The target was NADPH-dependent 7-cyano-7-deazaguanine reductase from Pseudomonadota.

Target sequence: MARATKREEMAINPEALPFHGVDIWNHYEVSWLNPKGKPNVATAEIRYECSTPFIVESKSLKLYFNSLNNSEFATPEQIEKTIQQDLEKIIGAPVSVCITPLAQAYPTSYRAQLDGESIDDLDVSCHNYTVDTSTLITTHEQVTETLTSDLLKSNCLVTNQPDWGSVQINYSGNKIDRAGLLQYIVSFRNHNEFHEQCIERIFVDIMAHCHPTELTVYGRYTRRGGIDINPLRSTNPTSRVSNDRLMRQ

Starting minibinder sequence: GMTNKEKIEFILGYKEFRILRVFDLLVFEKGYSPEDLDEDFLEEEVKNLSEEEVNEIYEEALELYKKAQ

Here is the predicted structure of the unmutated complex.
């Protein structure tokens, strides 16, 4: 699926992206057979850069993994390499794949919320449920802060089903009005867009209306079909985020 | 040159392309619901494509296959 068309709709130049970033996918329904026909079960972490011309649709990725359920692999490393090679062919760029068999799993780091200060307790009136940037305003105070919200919701572009997410906004610049930011986040509720595109839109809108000197927007979406999608977009090419599982993932 | 049948056989044998790329073409160009698509349906639909459609998909698949070599 091509990224360029949707980026052009947001006035993003596909040849000169205003951000760096990665799409982080966790898949919880990974399986294959050993050479004796006994099943293995695992999770997978998949990462590829936002600069790729294509993204993989989540249902097609699920079908791809399901196609391996009755395939024999001698080791987890063998299936990991096969998946990496198959995805790299389709995406046309490097893809990181990490398979973690459940038999070898360490206790997973678990967080109830993303790091930062939640804005969700603000007592604001919300009247717009289609994307509304008019509430994105700043004050004069220069800050570096990290804000979070669990109130991000949009709809799948194709199926119209709800997509629920948490978002982290780390920035340096004039202080963003938190009530206006929460109203803006809530305005996505009836918006139809892919997860990655929603996070790109939030990045572009904040850059255009708040003019931060540094910005990182990180989304963590609820699981569908055993897969969660976690897009990261940043002004910093070396930005790093935790892949810790949240309560709703 | 390859025949239409041989091009179809190449696409069907290129599993990751069929599942990850042809899926997108069916959803976004032909209007299929993702929920109606499974692996058997994808295989059947490739066989039902016009010769012109098969040619276009084959050229993309071949290009990607060669790059992976």
């Amino acid at each position: 699926m091509a990224r360029a068309t949707k980026r052009e709709e947001m006035a993003i130049n596909p040849e000169a992206l205003p951000f760096h970033g990665v799409d982080i996918w966790n898949h919880y329904e990974v399986s294959w057979l050993n050479p004796k026909g006994k099943p293995n079960v695992a999770t997978a972490e998949i990462r590829y850069e936002c600069s790729t011309p294509f993204i993989v649709e989540s249902k097609s990725l699920k079908l791809y993994f399901n196609s391996l359920n009755n395939s024999e692999f001698a080791t987890p490393e063998q299936i990991e390499k096969t998946i990496q090679q198959d995805l790299e062919k389709i995406i046309g760029a490097p893809v990181s794949v990490c398979i973690t068999p459940l038999a070898q799993a360490y206790p997973t780091s678990y967080r109830a919320q993303l790091d930062g200060e939640s804005i969700d307790d603000l007592d604001v009136s919300c009247h717009n449920y289609t994307v509304d940037t008019s509430t994105l305003i700043t004050t004069h105070e220069q800050v570096t802060e990290t804000l979070t919200s669990d109130l991000l919701k949009s709809n799948c572009l194709v199926t119209n089903q709800p997509d629920w997410g948490s978002v982290q906004i780390n920035y340096s610049g004039n202080k963003i009005d938190r009530a206006g930011l929460l109203q803006y986040i809530v305005s996505f509720r009836n918006h139809n867009e892919f997860h990655e595109q929603c996070i790109e839109r939030i990045f572009v809108d904040i850059m255009a209306h708040c003019h931060p000197t540094e910005l990182t927007v990180y989304g963590r979406y609820t699981r569908r079909g055993g897969i969660d999608i976690n897009p990261l977009r940043s002004t910093n090419p070396t930005s790093r985020v935790s892949n810790d599982r949240l309560m709703r993932q | 040159g390859m025949t239409n049948k041989e091009k179809i056989e190449f696409i069907l044998g290129y599993k990751e392309f069929r599942i990850l790329r042809v899926f997108d073409l069916l959803v976004f160009e032909k209007g299929y619901s993702p929920e109606d698509l499974d692996e058997d349906f994808l295989e059947e639909e490739v066989k039902n494509l016009s010769e012109e459609e098969v040619n276009e998909i084959y050229e993309e698949a071949l290009e990607l296959y060669k790059k992976a070599q």

All structures and outcomes here were computed, with each effect judged at a predicted interface rather than measured.

The first step changed the binder by F28L and E35V. F28, in helix 2, had rested against target M1, V158 and F194, while loop residue E35 hydrogen-bonded to target Q161. Predicted affinity decreased, and the start remained the running best. The variant had no reliable pose; losing the ring, the hydrogen bond or both may have been responsible.

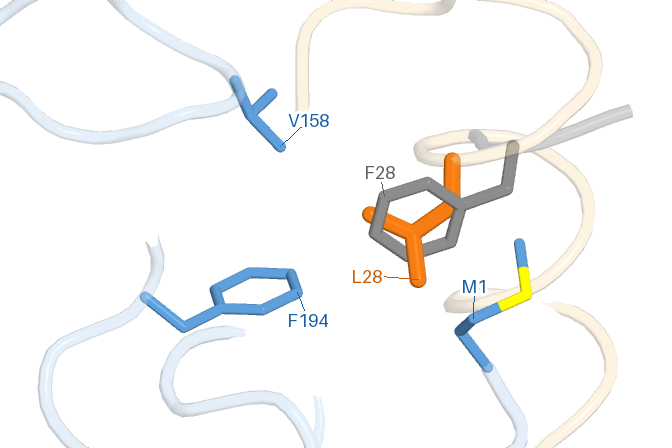
F28L beside target M1, V158 and F194, with the old side chain gray, the new one orange and target residues blue. Dashes in these pictures mark polar contacts in a single prediction; a bond that most other predictions lack is treated as absent in the text.

The next step combined E35Q, at the same partner of target Q161, with L37W, at a loop leucine that grazed target K59 and L63. The result was a large predicted loss. The binder's placement became uncertain, and the effects of the two changes could not be separated.

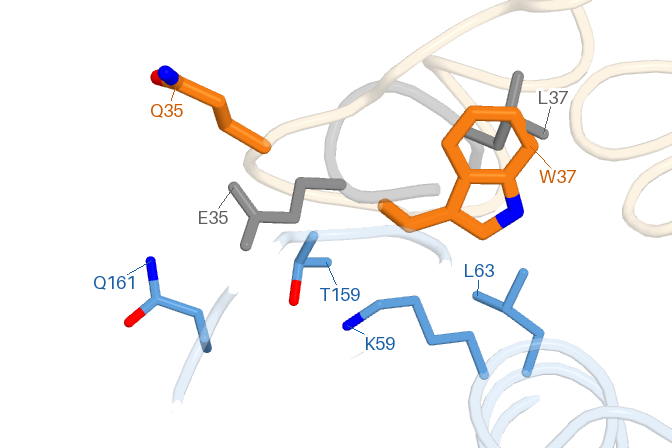
L37W and E35Q with target K59, L63, T159 and Q161.

Y14Q and E16P came together. Loop residue Y14 had only brushed target K89. E16, early in helix 2, lay against target Y64 and D86 and formed a salt bridge with K89, but its negative charge sat close to that of D86. The modelled interaction got much stronger, and both changes entered the running best. Q14 still only brushed K89, whereas P16 packed against target D86 and I90. Binder K15 gained target Y64 and L68, and binder F28 gained target E57. Proline may have relieved charge repulsion while suiting the start of a helix, although neither change was tested alone.

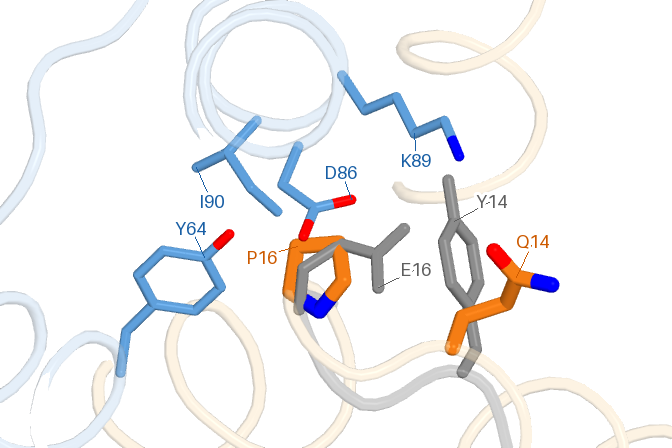
E16P and Y14Q with target Y64, D86, K89 and I90.

E39R and L64E altered helices 3 and 4, where E39 had touched target S67 and L64 had met target F54 and I90. Predicted affinity fell sharply. No dependable pose emerged. A carboxylate on a hydrophobic patch was a plausible cost, but the charge reversal at binder position 39 could also have mattered.

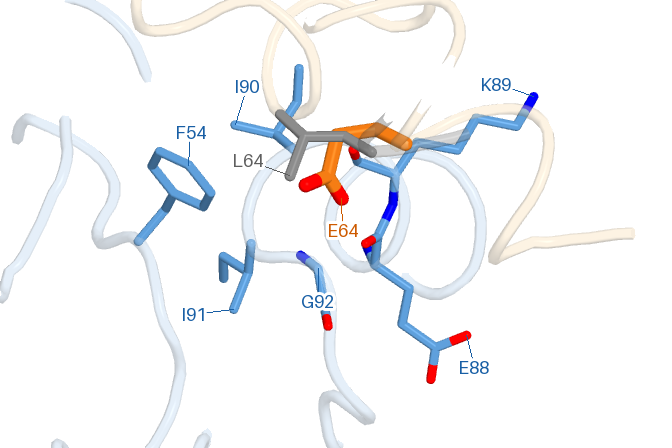
L64E, laid onto the earlier design's pose, with target F54, E88, K89, I90, I91 and G92.

P34L replaced a binder loop proline lying against target V158 and T159. This gave a predicted loss. Leucine touched the same residues, so the contacts did not explain the result.

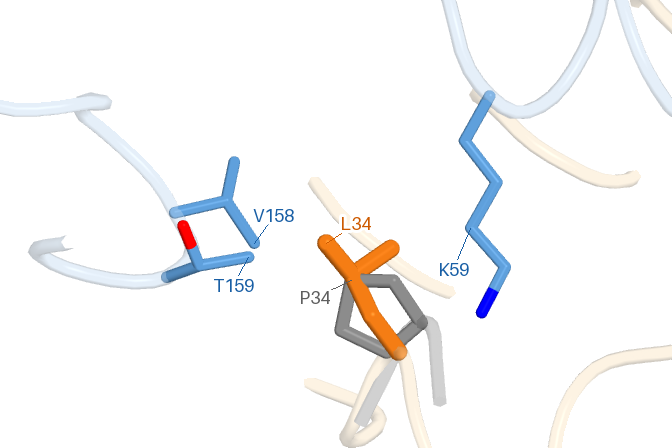
P34L with target K59, V158 and T159.

R21E reversed the charge of a helix 2 residue that scarcely reached target I90. The modelled interaction got much weaker. E21 now packed against I90, while binder L64 lost its contact there. Trading a leucine for a charged neighbour probably suited that nonpolar side chain poorly.

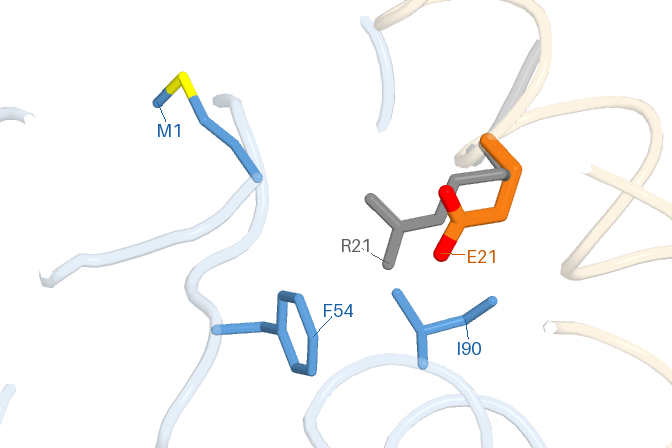
R21E with target M1, F54 and I90.

P16F put an aromatic ring where the binder's proline had met target D86 and I90. A large predicted loss followed. The complex could not be modelled confidently; the ring may have been too bulky for the site.

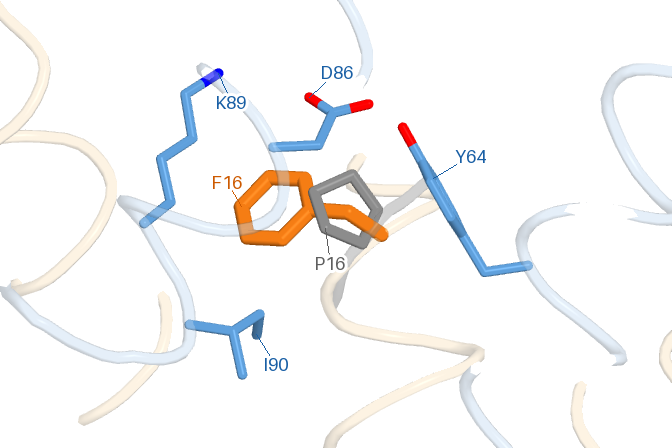
P16F with target Y64, D86, K89 and I90.

P16L offered an aliphatic side chain to the same target pair, D86 and I90. Predicted affinity decreased greatly. The pose was again uncertain, and the two steps together suggested that hydrophobicity could not substitute for proline's compact shape or backbone constraint.

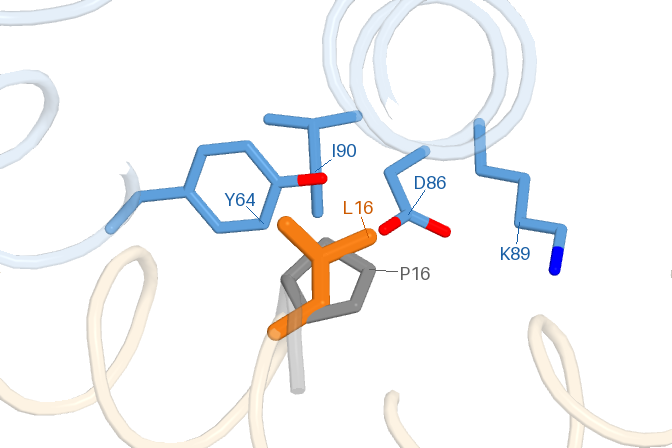
P16L with target Y64, D86, K89 and I90.

F17I and F28K removed two binder rings, the first from target K89 and I90, the second from target M1, E57, V158 and F194. The modelled interaction weakened. I17 only skimmed I90, and K28 retained just M1, so thinner packing at either site could have contributed.

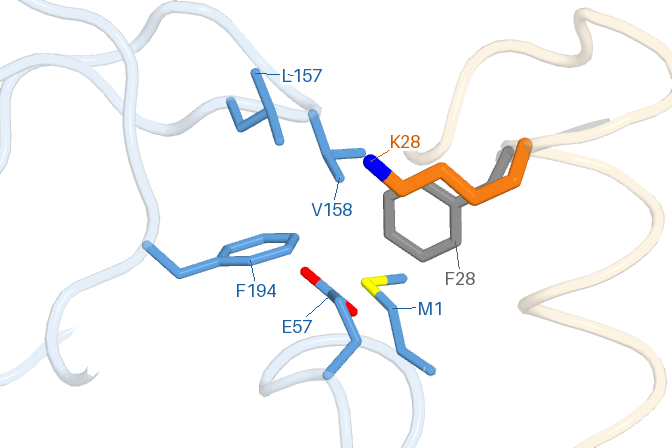
F28K with target M1, E57, L157, V158 and F194.

Another step paired F28Y, at the ring touching target M1, E57, V158 and F194, with L42Y, at a helix 3 leucine in marginal contact with target L63. The predicted loss was large. Without a trustworthy pose, it was unclear whether the added hydroxyl at 28 or the extra bulk at 42 was responsible.

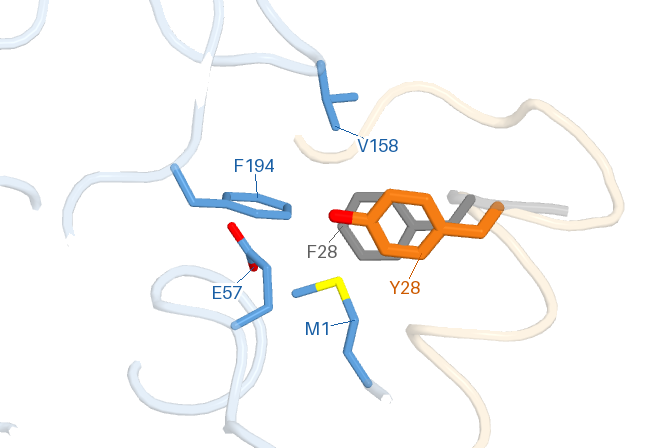
F28Y with target M1, E57, V158 and F194.

L20A shortened a helix 2 side chain nestled against target S60, Y64 and I90. Predicted affinity went down. Alanine reached only I90. Binder K15 also lost target Y64, L68 and its hydrogen bond to the S67 backbone, although binder P16 and I19 picked up target Y64 and S60, respectively. Leucine's bulk probably helped seat the whole helix.

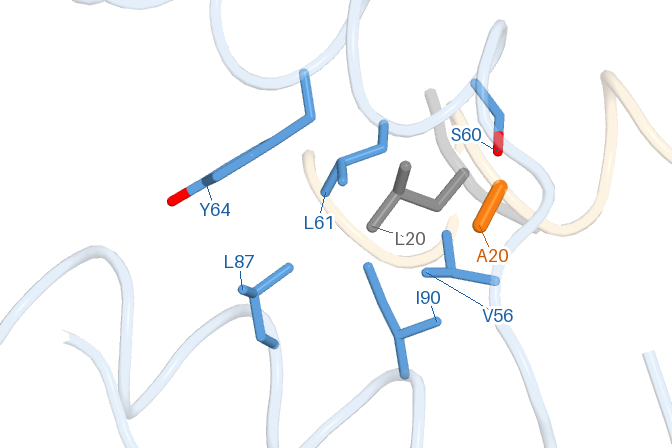
L20A with target V56, S60, L61, Y64, L87 and I90.

I19M changed the neighbouring binder residue, which had leaned on target L63 and Y64. The modelled interaction became far weaker. New contacts could not be assigned reliably, but flexible methionine may have fitted this surface less well than branched isoleucine.

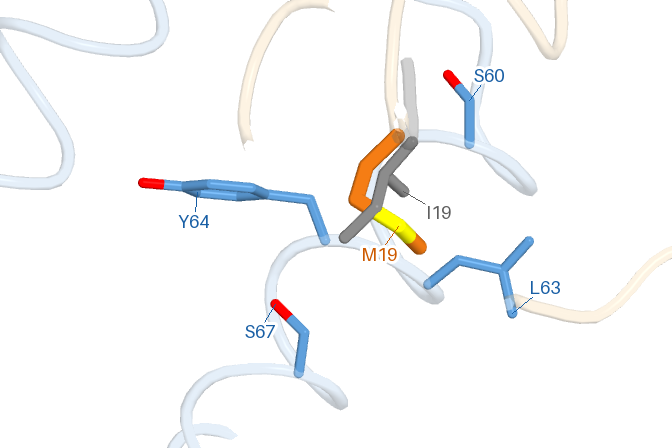
I19M with target S60, L63, Y64 and S67.

F28K was then made alone, removing the ring that met target M1, E57, V158 and F194. It brought a predicted loss. Lysine kept only M1, suggesting that a slender, charged chain could not cover this largely nonpolar patch.

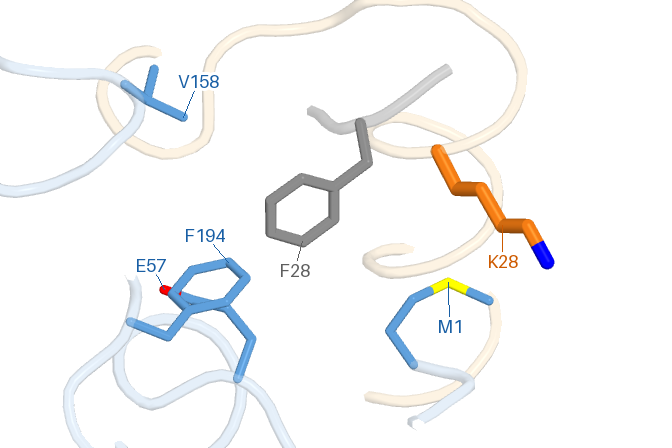
F28K with target M1, E57, V158 and F194.

P16N and K67Y replaced the proline against target D86 and I90 and a helix 4 lysine that hardly touched target G92. Predicted affinity dropped steeply. The binding pose was unresolved. This fitted a preference for proline at binder position 16, though K67Y could have shared the cost.

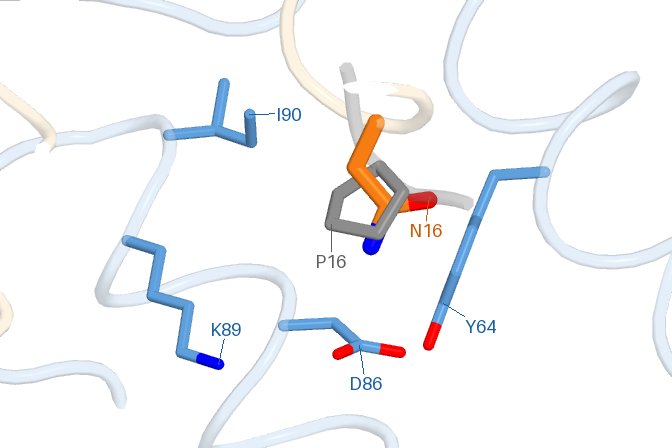
P16N with target Y64, D86, K89 and I90.

F17Y added a hydroxyl to the binder ring resting on target K89 and I90. This produced a large predicted gain and became the running best. Y17 kept both contacts, while binder Q14 gained a hydrogen bond to target K89, and binder E60 and L64 reached target F54 and G92, respectively. The hydroxyl had no hydrogen bond to the target itself, so it may have acted indirectly, by adjusting how the binder sat.

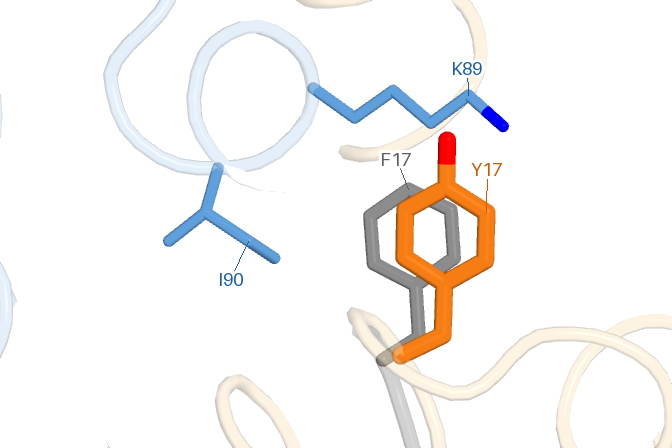
F17Y with target K89 and I90.

F28L was next combined with P34I. Binder F28 had covered target M1, E57, V158 and F194, and binder P34 had touched V158. The modelled interaction weakened greatly. L28 held only M1, although I34 reached target K59, V158 and T159. Binder E60 and L64 both left target F54, and L64 exchanged target G92 for K89. The pair seemed to cost packing both locally and along helix 4.

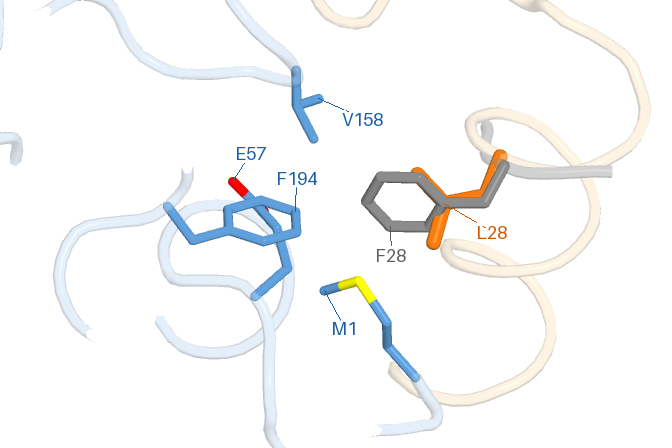
F28L with target M1, E57, V158 and F194.

D24S shortened a helix 2 residue that packed against target M1 and hydrogen-bonded to its backbone. Predicted affinity decreased. Serine made only glancing contact with M1, probably being too short to keep the bond, and a new contact between binder V27 and target V158 did not compensate.

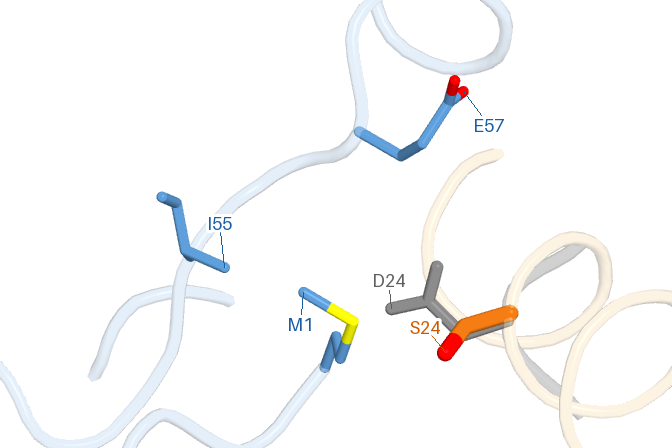
D24S with target M1, I55 and E57.

The best design overall carried Y14Q, E16P and F17Y, with a confidently modelled interface and a large predicted gain over the start.

Final sequence: GMTNKEKIEFILGQKPYRILRVFDLLVFEKGYSPEDLDEDFLEEEVKNLSEEEVNEIYEEALELYKKAQ

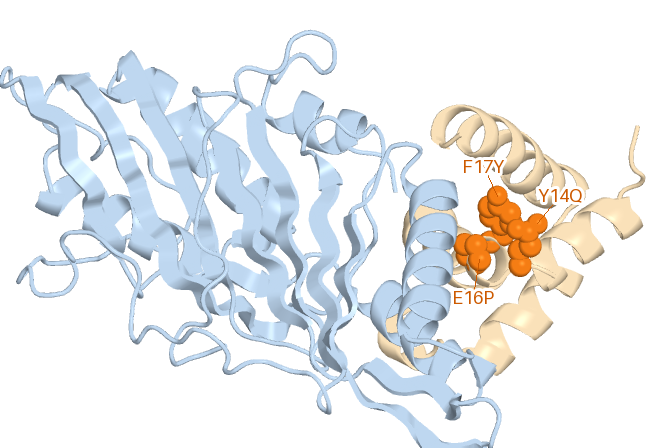
The final complex, with the target pale blue, the binder pale orange and side chains that differ from the start as orange spheres.

The predictions favored an interface carried by binder helix 2, with compact proline at 16, tyrosine at 17, and branched hydrophobic side chains at 19 and 20, together facing target L63, Y64, K89 and I90. Further along, they favored aspartate at 24 for the backbone of target M1, and phenylalanine at 28 for the patch around target V158 and F194. Binder K15 and F23 also made broad contacts but were never varied. Support came from binder Q14 as a hydrogen-bond partner, P34 in the loop and nonpolar L64 against target F54 and I90. The predictions disfavored bulk at binder position 16, methionine at 19, shorter side chains at 20 or 24, glutamate at 21, and giving up the ring at 28 or the proline at 34.